Designing a nanobody against a toluene tolerance protein

The target is a toluene tolerance protein from a Moraxellaceae bacterium, possibly a single domain of it. Its site combines an N-terminal loop, a short strand and one face of a helix. All structures and outcomes here are predictions, and none comes from an experiment.

Target sequence: MSDMLASDGNCLRLSGAITYDNADAVCADGIAVLEQAATAVVVDLTGLTSASSLTVAVLLRWARTAAARGYQLQLTNVPERCRAIARVSGLAEALPEV

Starting binder, a 126-residue nanobody: QVQLQESGGGLVQAGGSLTLSCAVSGLTFSIRGMGWFRQAPGKEREFVAAILRSSGLTYYTDSVKGRFTISRDNAKNTVFLQMNSLKPEDTAVYYCAAARTSYLSSLLKEEIYDYWGQGTQVTVSS

Computed backbone of the complex, before any changes:
Amino acid sequence: MSDMLASDGNCLRLSGAITYDNADAVCADGIAVLEQAATAVVVDLTGLTSASSLTVAVLLRWARTAAARGYQLQLTNVPERCRAIARVSGLAEALPEV
Amino acid sequence: QVQLQESGGGLVQAGGSLTLSCAVSGLTFSIRGMGWFRQAPGKEREFVAAILRSSGLTYYTDSVKGRFTISRDNAKNTVFLQMNSLKPEDTAVYYCAAARTSYLSSLLKEEIYDYWGQGTQVTVSS
């Protein structure tokens, strides 16, 4: 129930809803995974049940972490609302999809 | 009401390997994360590795990355630390610890852990 992140090879799956109560912890966990990764990570959003500006903010922080480690974070199964929020905010290029 | 028991420690030559085990018993349903810490003589206890029970996400201190692997067997309520390419500076008492938090980033902090084992000695000779 409370484990929103899972790892499968180089894929990091984010599931559930990011809320004001869990956003900082979820963000920190993803950063910890990205800092430990030996290879580029793909974030899978299939299990995400709601999308908001909080979700986009978390993904952007992960993208910055990946860039600092020398690779571009890639996303898959991005919810349309996340894509729309990123586009309106001028951040679409920061969140590349595969 | 939760007990932890480490095993698998011992004496090994530099470059060698050991596997530590930590058996968890008692009311284990509340345990969400497990960690390994170590204390060398005259030093403060330090974080080594952590794992979330459900997701299997792991985190390692820098000095053990690529050499140590933490894993778990949830069916047997056991966590392991596979230690390869051991160095004399890995010599320490190794402690298993258990926490109720489900966040990996919290498991780096000693104060998050509610339950601790008694420790097992690992000695790496030159």
């Amino acid at each position: 129930m409370s484990d929103m992140l899972a790892s499968d090879g180089n894929c990091l799956r984010l599931s559930g809803a990011i809320t004001y109560d869990n956003a900082d912890a979820v963000c920190a966990d993803g950063i910890a995974v990205l800092e430990q990764a030996a290879t580029a990570v793909v974030v899978d959003l299939t299990g995400l049940t709601s999308a908001s500006s909080l979700t986009v903010a978390v993904l952007l922080r992960w993208a910055r972490t990946a860039a600092a480690r020398g690779y571009q974070l890639q996303l898959t199964n991005v919810p349309e609302r996340c894509r729309a929020i990123a586009r309106v905010s001028g951040l679409a290029e920061a969140l590349p999809e595969v | 009401q939760v007990q932890l028991q480490e095993s698998g420690g011992g004496l090994v030559q530099a470059g060698g390997s050991l596997t530590l085990s930590c058996a968890v018993s008692g009311l284990t349903f509340s345990i969400r994360g497990m960690g390994w810490f170590r204390q060398a003589p005259g030093k403060e206890r330090e974080f080594v590795a952590a794992i979330l029970r459900s997701s299997g996400l792991t985190y390692y201190t820098d000095s053990v990355k690529g050499r140590f692997t933490i894993s778990r067997d949830n069916a047997k309520n056991t966590v392991f630390l596979q230690m390869n390419s051991l160095k004399p500076e890995d010599t320490a008492v190794y402690y298993c610890a258990a926490a109720r938090t489900s966040y990996l980033s919290s498991l780096l902090k000693e104060e998050i852990y509610d339950y601790w084992g008694q420790g097992t000695q690992v000695t790496v000779s030159s």

Numbering is sequential along each chain rather than by an antibody scheme, and mutations always refer to the binder.

At the start, the binder's CDR2 loop hydrogen bonds to target D3 through S54 and S55, rests L57 on target L5, A6, S7 and V33, and sets Y59 against target A32 and Q36. Framework residues Y60 and K65 also meet Q36. In CDR3, S102 bonds to target S2, Y103 lies on target A25 and D29, and L104 and S105 hydrogen bond to D29. This design is the first running best.

We begin with S102R. In simulations of the complex, this variant is predicted to bind more favorably than the running best. The serine bonded to target S2, whereas the arginine lies against target M1. Its longer side chain may reach the end of the target chain more easily. R102 is carried forward.

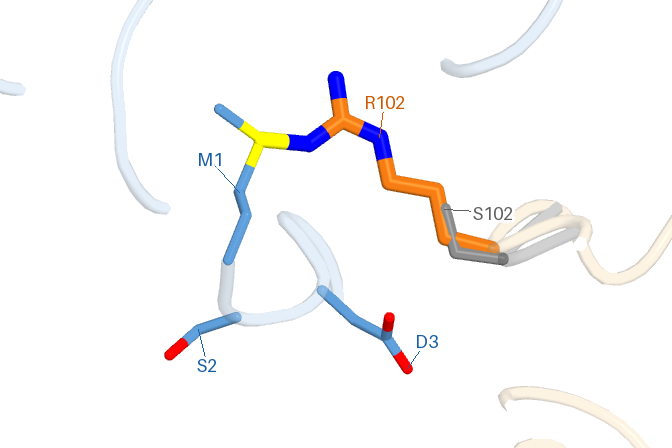
S102R near target M1, S2 and D3, with the old side chain in gray, the new one in orange and target residues in blue. Here and below, any dashes link polar atoms that lie close in one sampled model; the text follows the consensus of the predictions, so the two can differ.

Next comes T58N/L104V, which is predicted to bind about as strongly as the running best. Position 58 only grazes target Q36 with either residue. V104 keeps the backbone hydrogen bond to target D29 and adds side-chain contact with it, while binder L57 loses touch with target L5 and A6. Gain and loss may cancel, and neither mutation is kept.

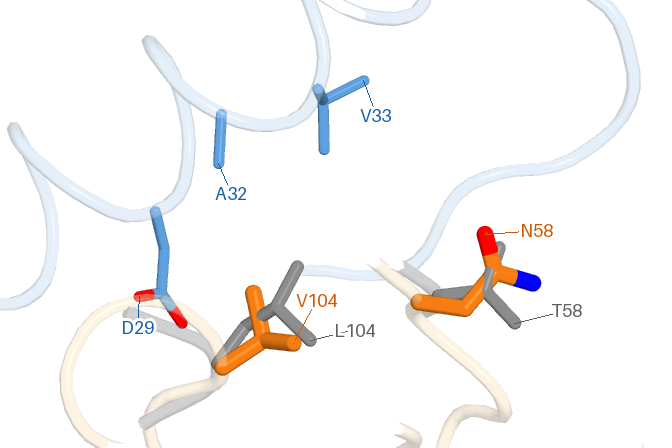
T58N/L104V with target D29, A32 and V33.

With L104G/S105R, the modelled complex weakens greatly, and no reliable pose emerges. Both original residues held target D29 through their backbones, and S105 added a side-chain bond. Glycine may loosen this turn and arginine may crowd it, but we cannot separate the two effects.

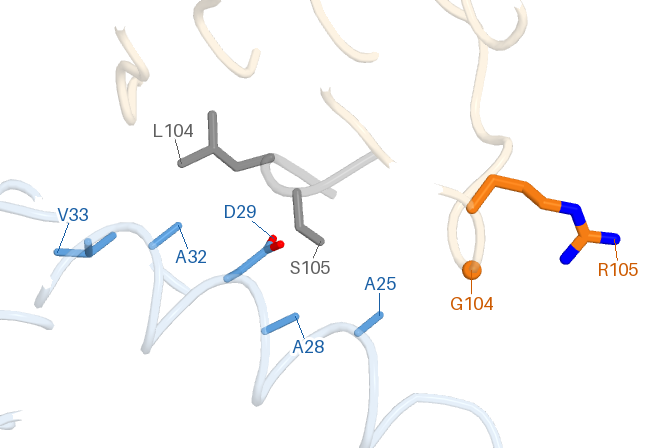
L104G/S105R laid onto the earlier design's pose, with target A28, D29 and A32.

In simulations, L104H is predicted to bind far less favorably than the running best and has no dependable placement. Leucine's contact with target D29 was through its backbone, which histidine shares, so the contacts alone do not explain this. Perhaps a polar ring disturbs the loop shape that presents that backbone.

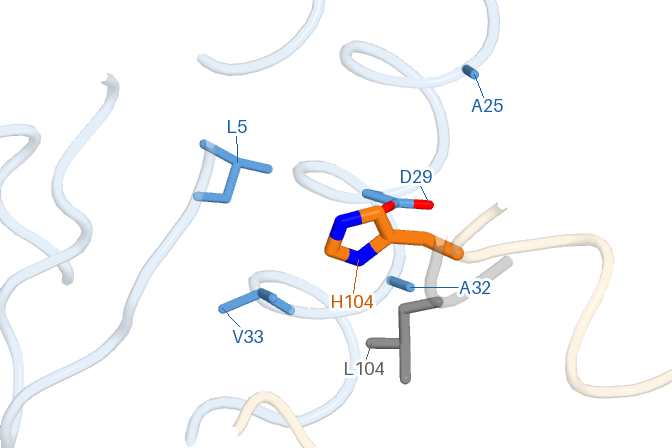
L104H laid onto the earlier design's pose, with target D29, A32 and V33.

The S55G/S105D design is predicted to bind much more weakly, with its position on the target uncertain. In the running best, S55 hydrogen bonds to target D3 and S105 to target D29. Glycine removes one hydroxyl, and aspartate replaces the other with a negative charge beside an acid. Either could be costly.

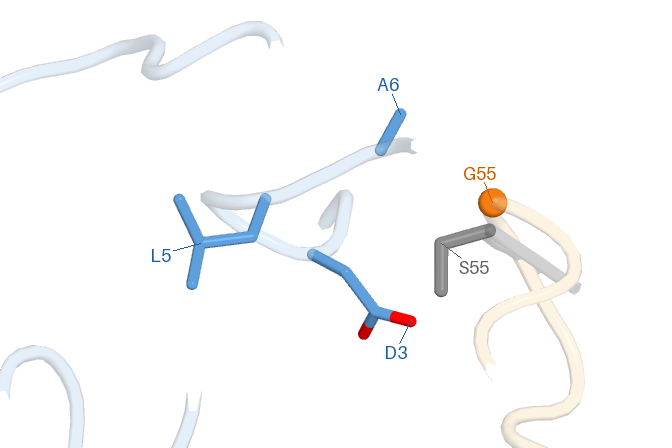
S55G laid onto the earlier design's pose, with target D3, L5 and A6.

Owing to L52K/S54L, the computed complex weakens sharply and lacks a trustworthy pose. Both original residues only brush target D3, so lost contacts explain little. Exchanging a hydrophobic residue for a charge, and a small polar one for leucine, may reshape CDR2.

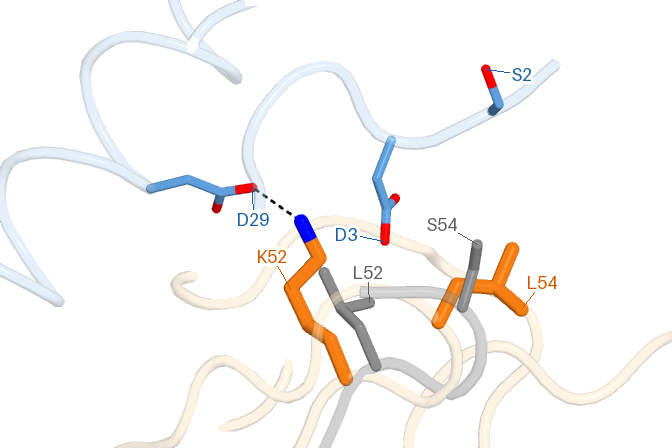
L52K/S54L with target S2, D3 and D29.

The R53W/R102S variant is expected to bind less favorably than the running best. Position 53 has no lasting contact with the target as arginine or tryptophan. The restored S102 touches target M1 and bonds to its backbone, so the contacts show no obvious loss. The result fits the earlier preference for R102, though W53 may contribute.

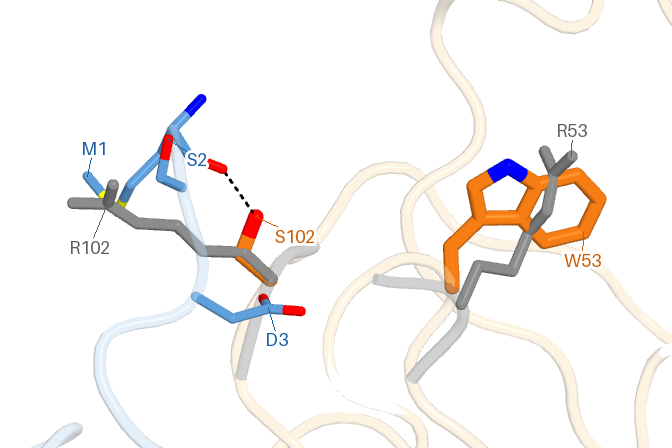
R53W/R102S with target M1, S2 and D3.

For S55K/Y59F, predicted binding is far weaker, and the model cannot place the binder with confidence. S55 fitted against target D3 and A6, and Y59 against target A32 and Q36. Lysine could pair with an aspartate but may be too long here, while phenylalanine gives up a hydroxyl. Their shares of the loss are unknown.

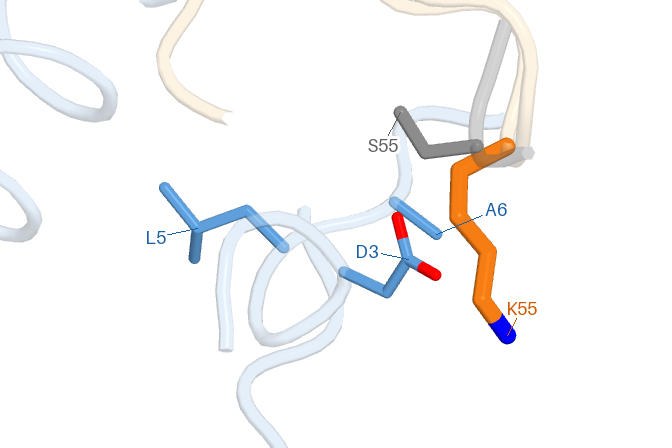
S55K with target D3, L5 and A6.

Under L57T/Y103N, the modelled complex weakens greatly and has no clear arrangement. L57 bridged the target's strand and V33 on its helix, while Y103 covered target A25 and D29. Smaller, polar replacements probably bury less of these surfaces.

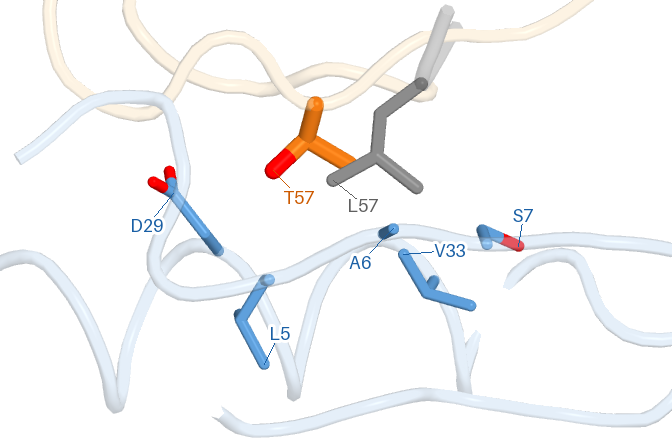
L57T with target L5, A6, S7 and V33.

In simulations, L57S/Y103M is predicted to bind far less favorably, also without a reliable pose. Methionine keeps position 103 hydrophobic but lacks a flat ring, and serine is unlikely to span target L5 and V33. Neither this design nor the previous one tells us which position matters more.

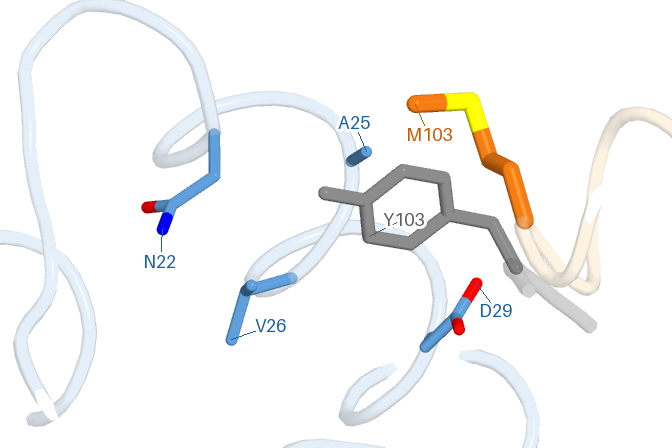
Y103M laid onto the earlier design's pose, with target N22, A25, V26 and D29.

The L52I/R102S design is expected to bind more weakly than the running best. I52 loses leucine's faint contact with target D3, and S102 only skims target S2 and D29 instead of resting on M1. A hydrogen bond to D3 also passes from binder S55 to S54. Again the comparison fits a preference for R102, without isolating it.

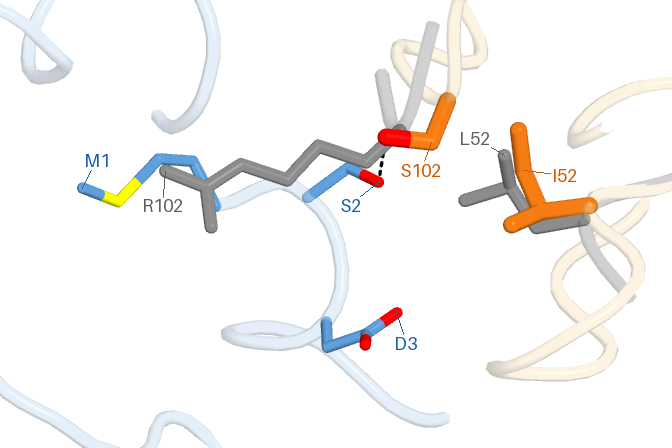
L52I/R102S with target M1, S2 and D3.

Owing to S54N/Y103W, the predicted complex strengthens greatly. N54 lightly touches target M1 as well as D3. W103 keeps tyrosine's contacts with target A25 and D29 and extends to N22 and V26. A broader ring covering more of the helix is a plausible cause, although the mutations are not tested separately. Both join R102 in the running best.

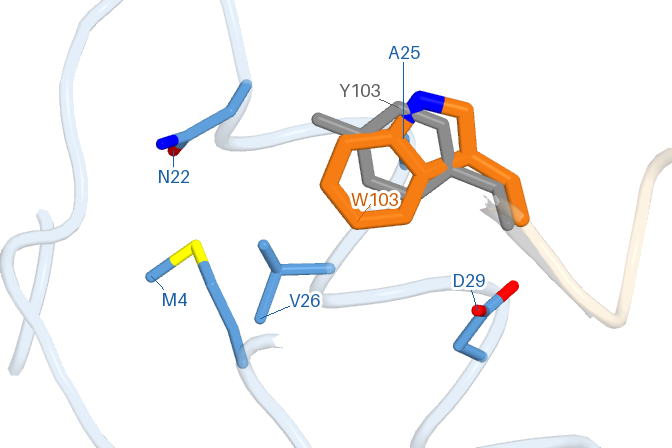
Y103W with target N22, A25, V26 and D29.

For N54S/L104I, computed binding is less favorable than for this new running best. Serine gives up the light contact with target M1. Isoleucine keeps the backbone bond to target D29 and adds side-chain contact, as valine did. N54 may be useful, or isoleucine may fit less well than leucine.

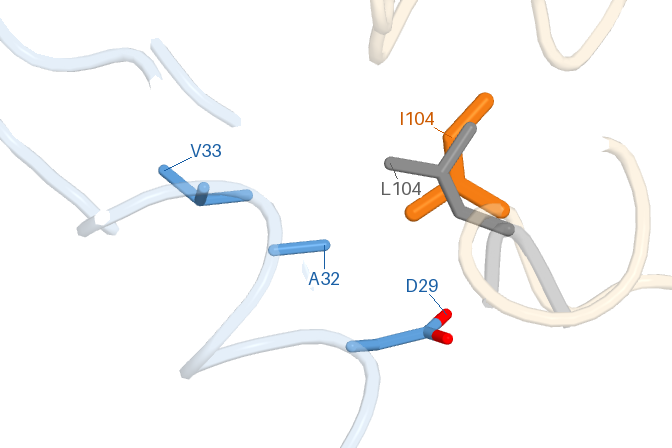
L104I with target D29, A32 and V33.

The S106R/I112T design is predicted to bind more strongly than the running best. R106 just reaches target A25, where serine had no steady contact, and position 112 makes none before or after. Binder K65 leaves target Q36, and binder R102 leaves target M1. These contacts do not explain the gain, which might come from loop shape or added positive charge near an acidic site. Both mutations are carried forward.

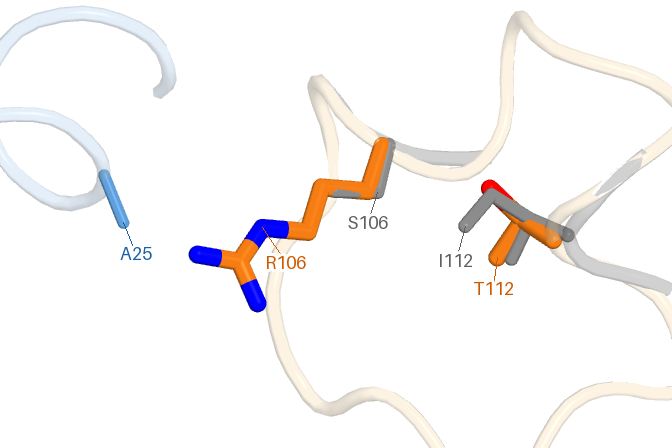
S106R/I112T with target A25.

With S105R alone, the modelled complex weakens. Arginine retains contact with target A28 and the backbone bond to target D29, but loses serine's side-chain bond and snug fit against D29. Binder K65 returns to target Q36 without making up the difference. An opposite charge seems less useful here than a short, well-placed hydroxyl.

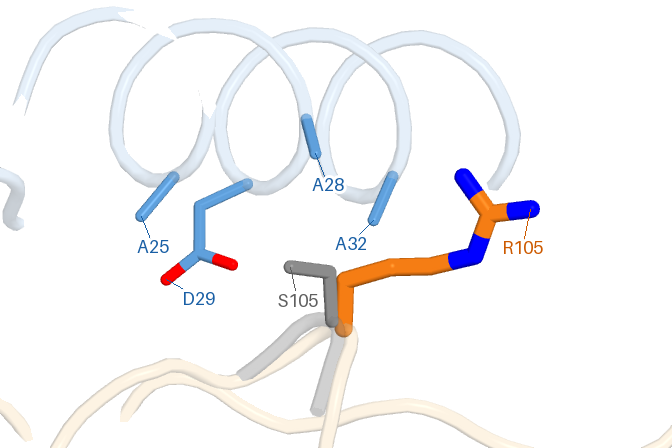
S105R with target A25, A28, D29 and A32.

The Y59E/R106G variant is expected to bind far less favorably and finds no dependable pose. In the running best, Y59 lies on target A32 and Q36 and hydrogen bonds to target E35. Glutamate removes the ring and may repel E35. Glycine at 106 removes the side chain that grazed target A25 and could also loosen CDR3.

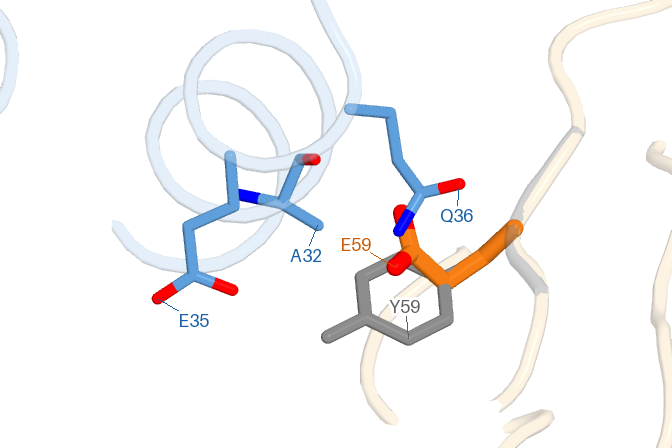
Y59E laid onto the earlier design's pose, with target A32, E35 and Q36.

For N54K/L104T, computed binding is much weaker, and the binder's placement is uncertain. In the running best, N54 bonds to the backbone of target M1, a geometry lysine may not reproduce. Threonine resembles the valine tried at 104 but is polar, which may unsettle the turn holding target D29. Either mutation could be responsible.

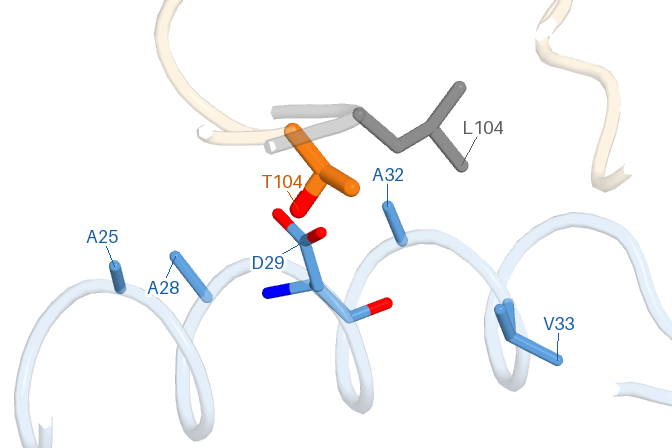
L104T laid onto the earlier design's pose, with target D29, A32 and V33.

Owing to Y59T, the predicted complex weakens greatly. Threonine hydrogen bonds to target Q36 but loses the ring's contact with A32 and Q36 and the bond to E35. Binder K65 and R102 regain target Q36 and M1, respectively, without compensating. This single mutation suggests that tyrosine's bulk and reach matter more than simply having a hydroxyl.

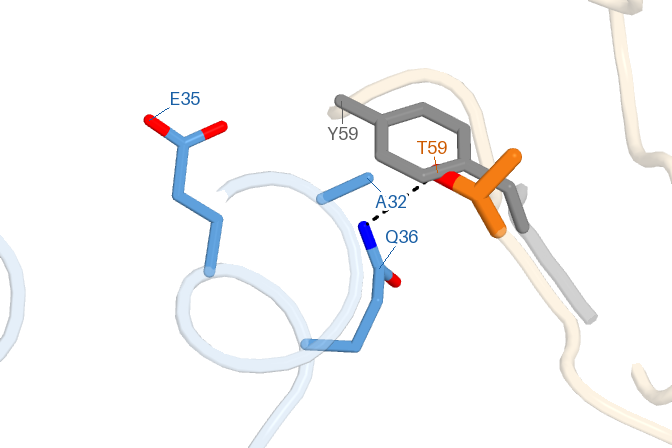
Y59T with target A32, E35 and Q36.

In simulations, T58D/Y59W is predicted to bind far less favorably than the running best. Tryptophan still lies on target A32 and Q36 but makes no bond to E35. D58 loses threonine's faint contact with Q36, which binder K65 now touches. A ring alone may be insufficient, although the added negative charge could also hurt.

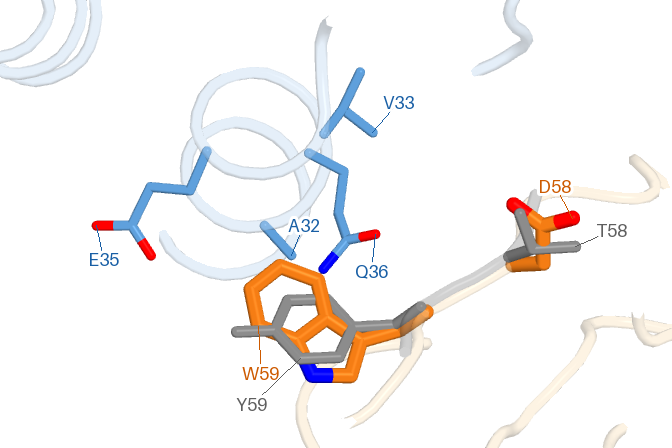
T58D/Y59W with target A32, V33, E35 and Q36.

The best design overall carries S54N/S102R/Y103W/S106R/I112T. It is predicted to bind far more favorably than the start, and its interface is modelled with confidence.

Final sequence: QVQLQESGGGLVQAGGSLTLSCAVSGLTFSIRGMGWFRQAPGKEREFVAAILRNSGLTYYTDSVKGRFTISRDNAKNTVFLQMNSLKPEDTAVYYCAAARTRWLSRLLKEETYDYWGQGTQVTVSS

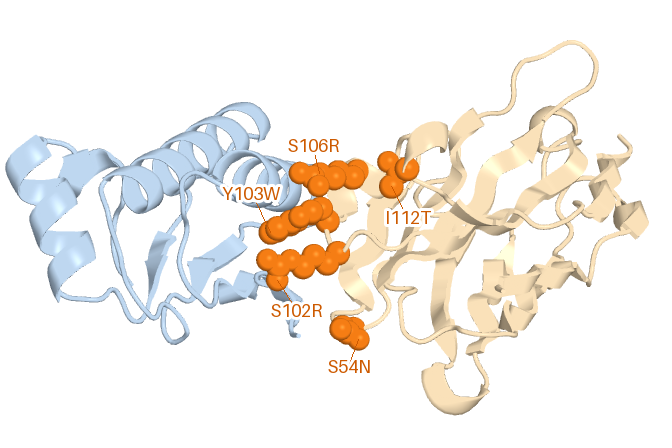
The whole final complex, with the target in pale blue, the binder in pale orange and side chains that differ from the start as orange spheres.

On the target's helix, the predictions favor a broad aromatic residue at binder position 103, with tryptophan covering target N22, A25, V26 and D29. They favor holding D29 through the backbones of binder 104 and 105, with an aliphatic side chain at 104, preferably leucine, and a small hydroxyl at 105. Farther along, binder Y59 supplies both a ring for target A32 and Q36 and a bond to E35, while the backbone of binder Y60 holds Q36.

Toward the target's N-terminus, the favored design uses hydrophobic L57 to bridge strand and helix, and polar N54 and S55 to bond to the target's M1 backbone and D3. Binder R32 rests on M1, and R102 bonds to the backbone of target S2. R106 and T112 are favored as a pair, for reasons that remain unclear.

The predictions argue most directly against histidine at 104, arginine at 105 and threonine at 59. Paired mutations also suggest avoiding small polar residues at 57, loss of the ring at 103, lysine at 54 or 55, and acidic residues facing target D29 or E35.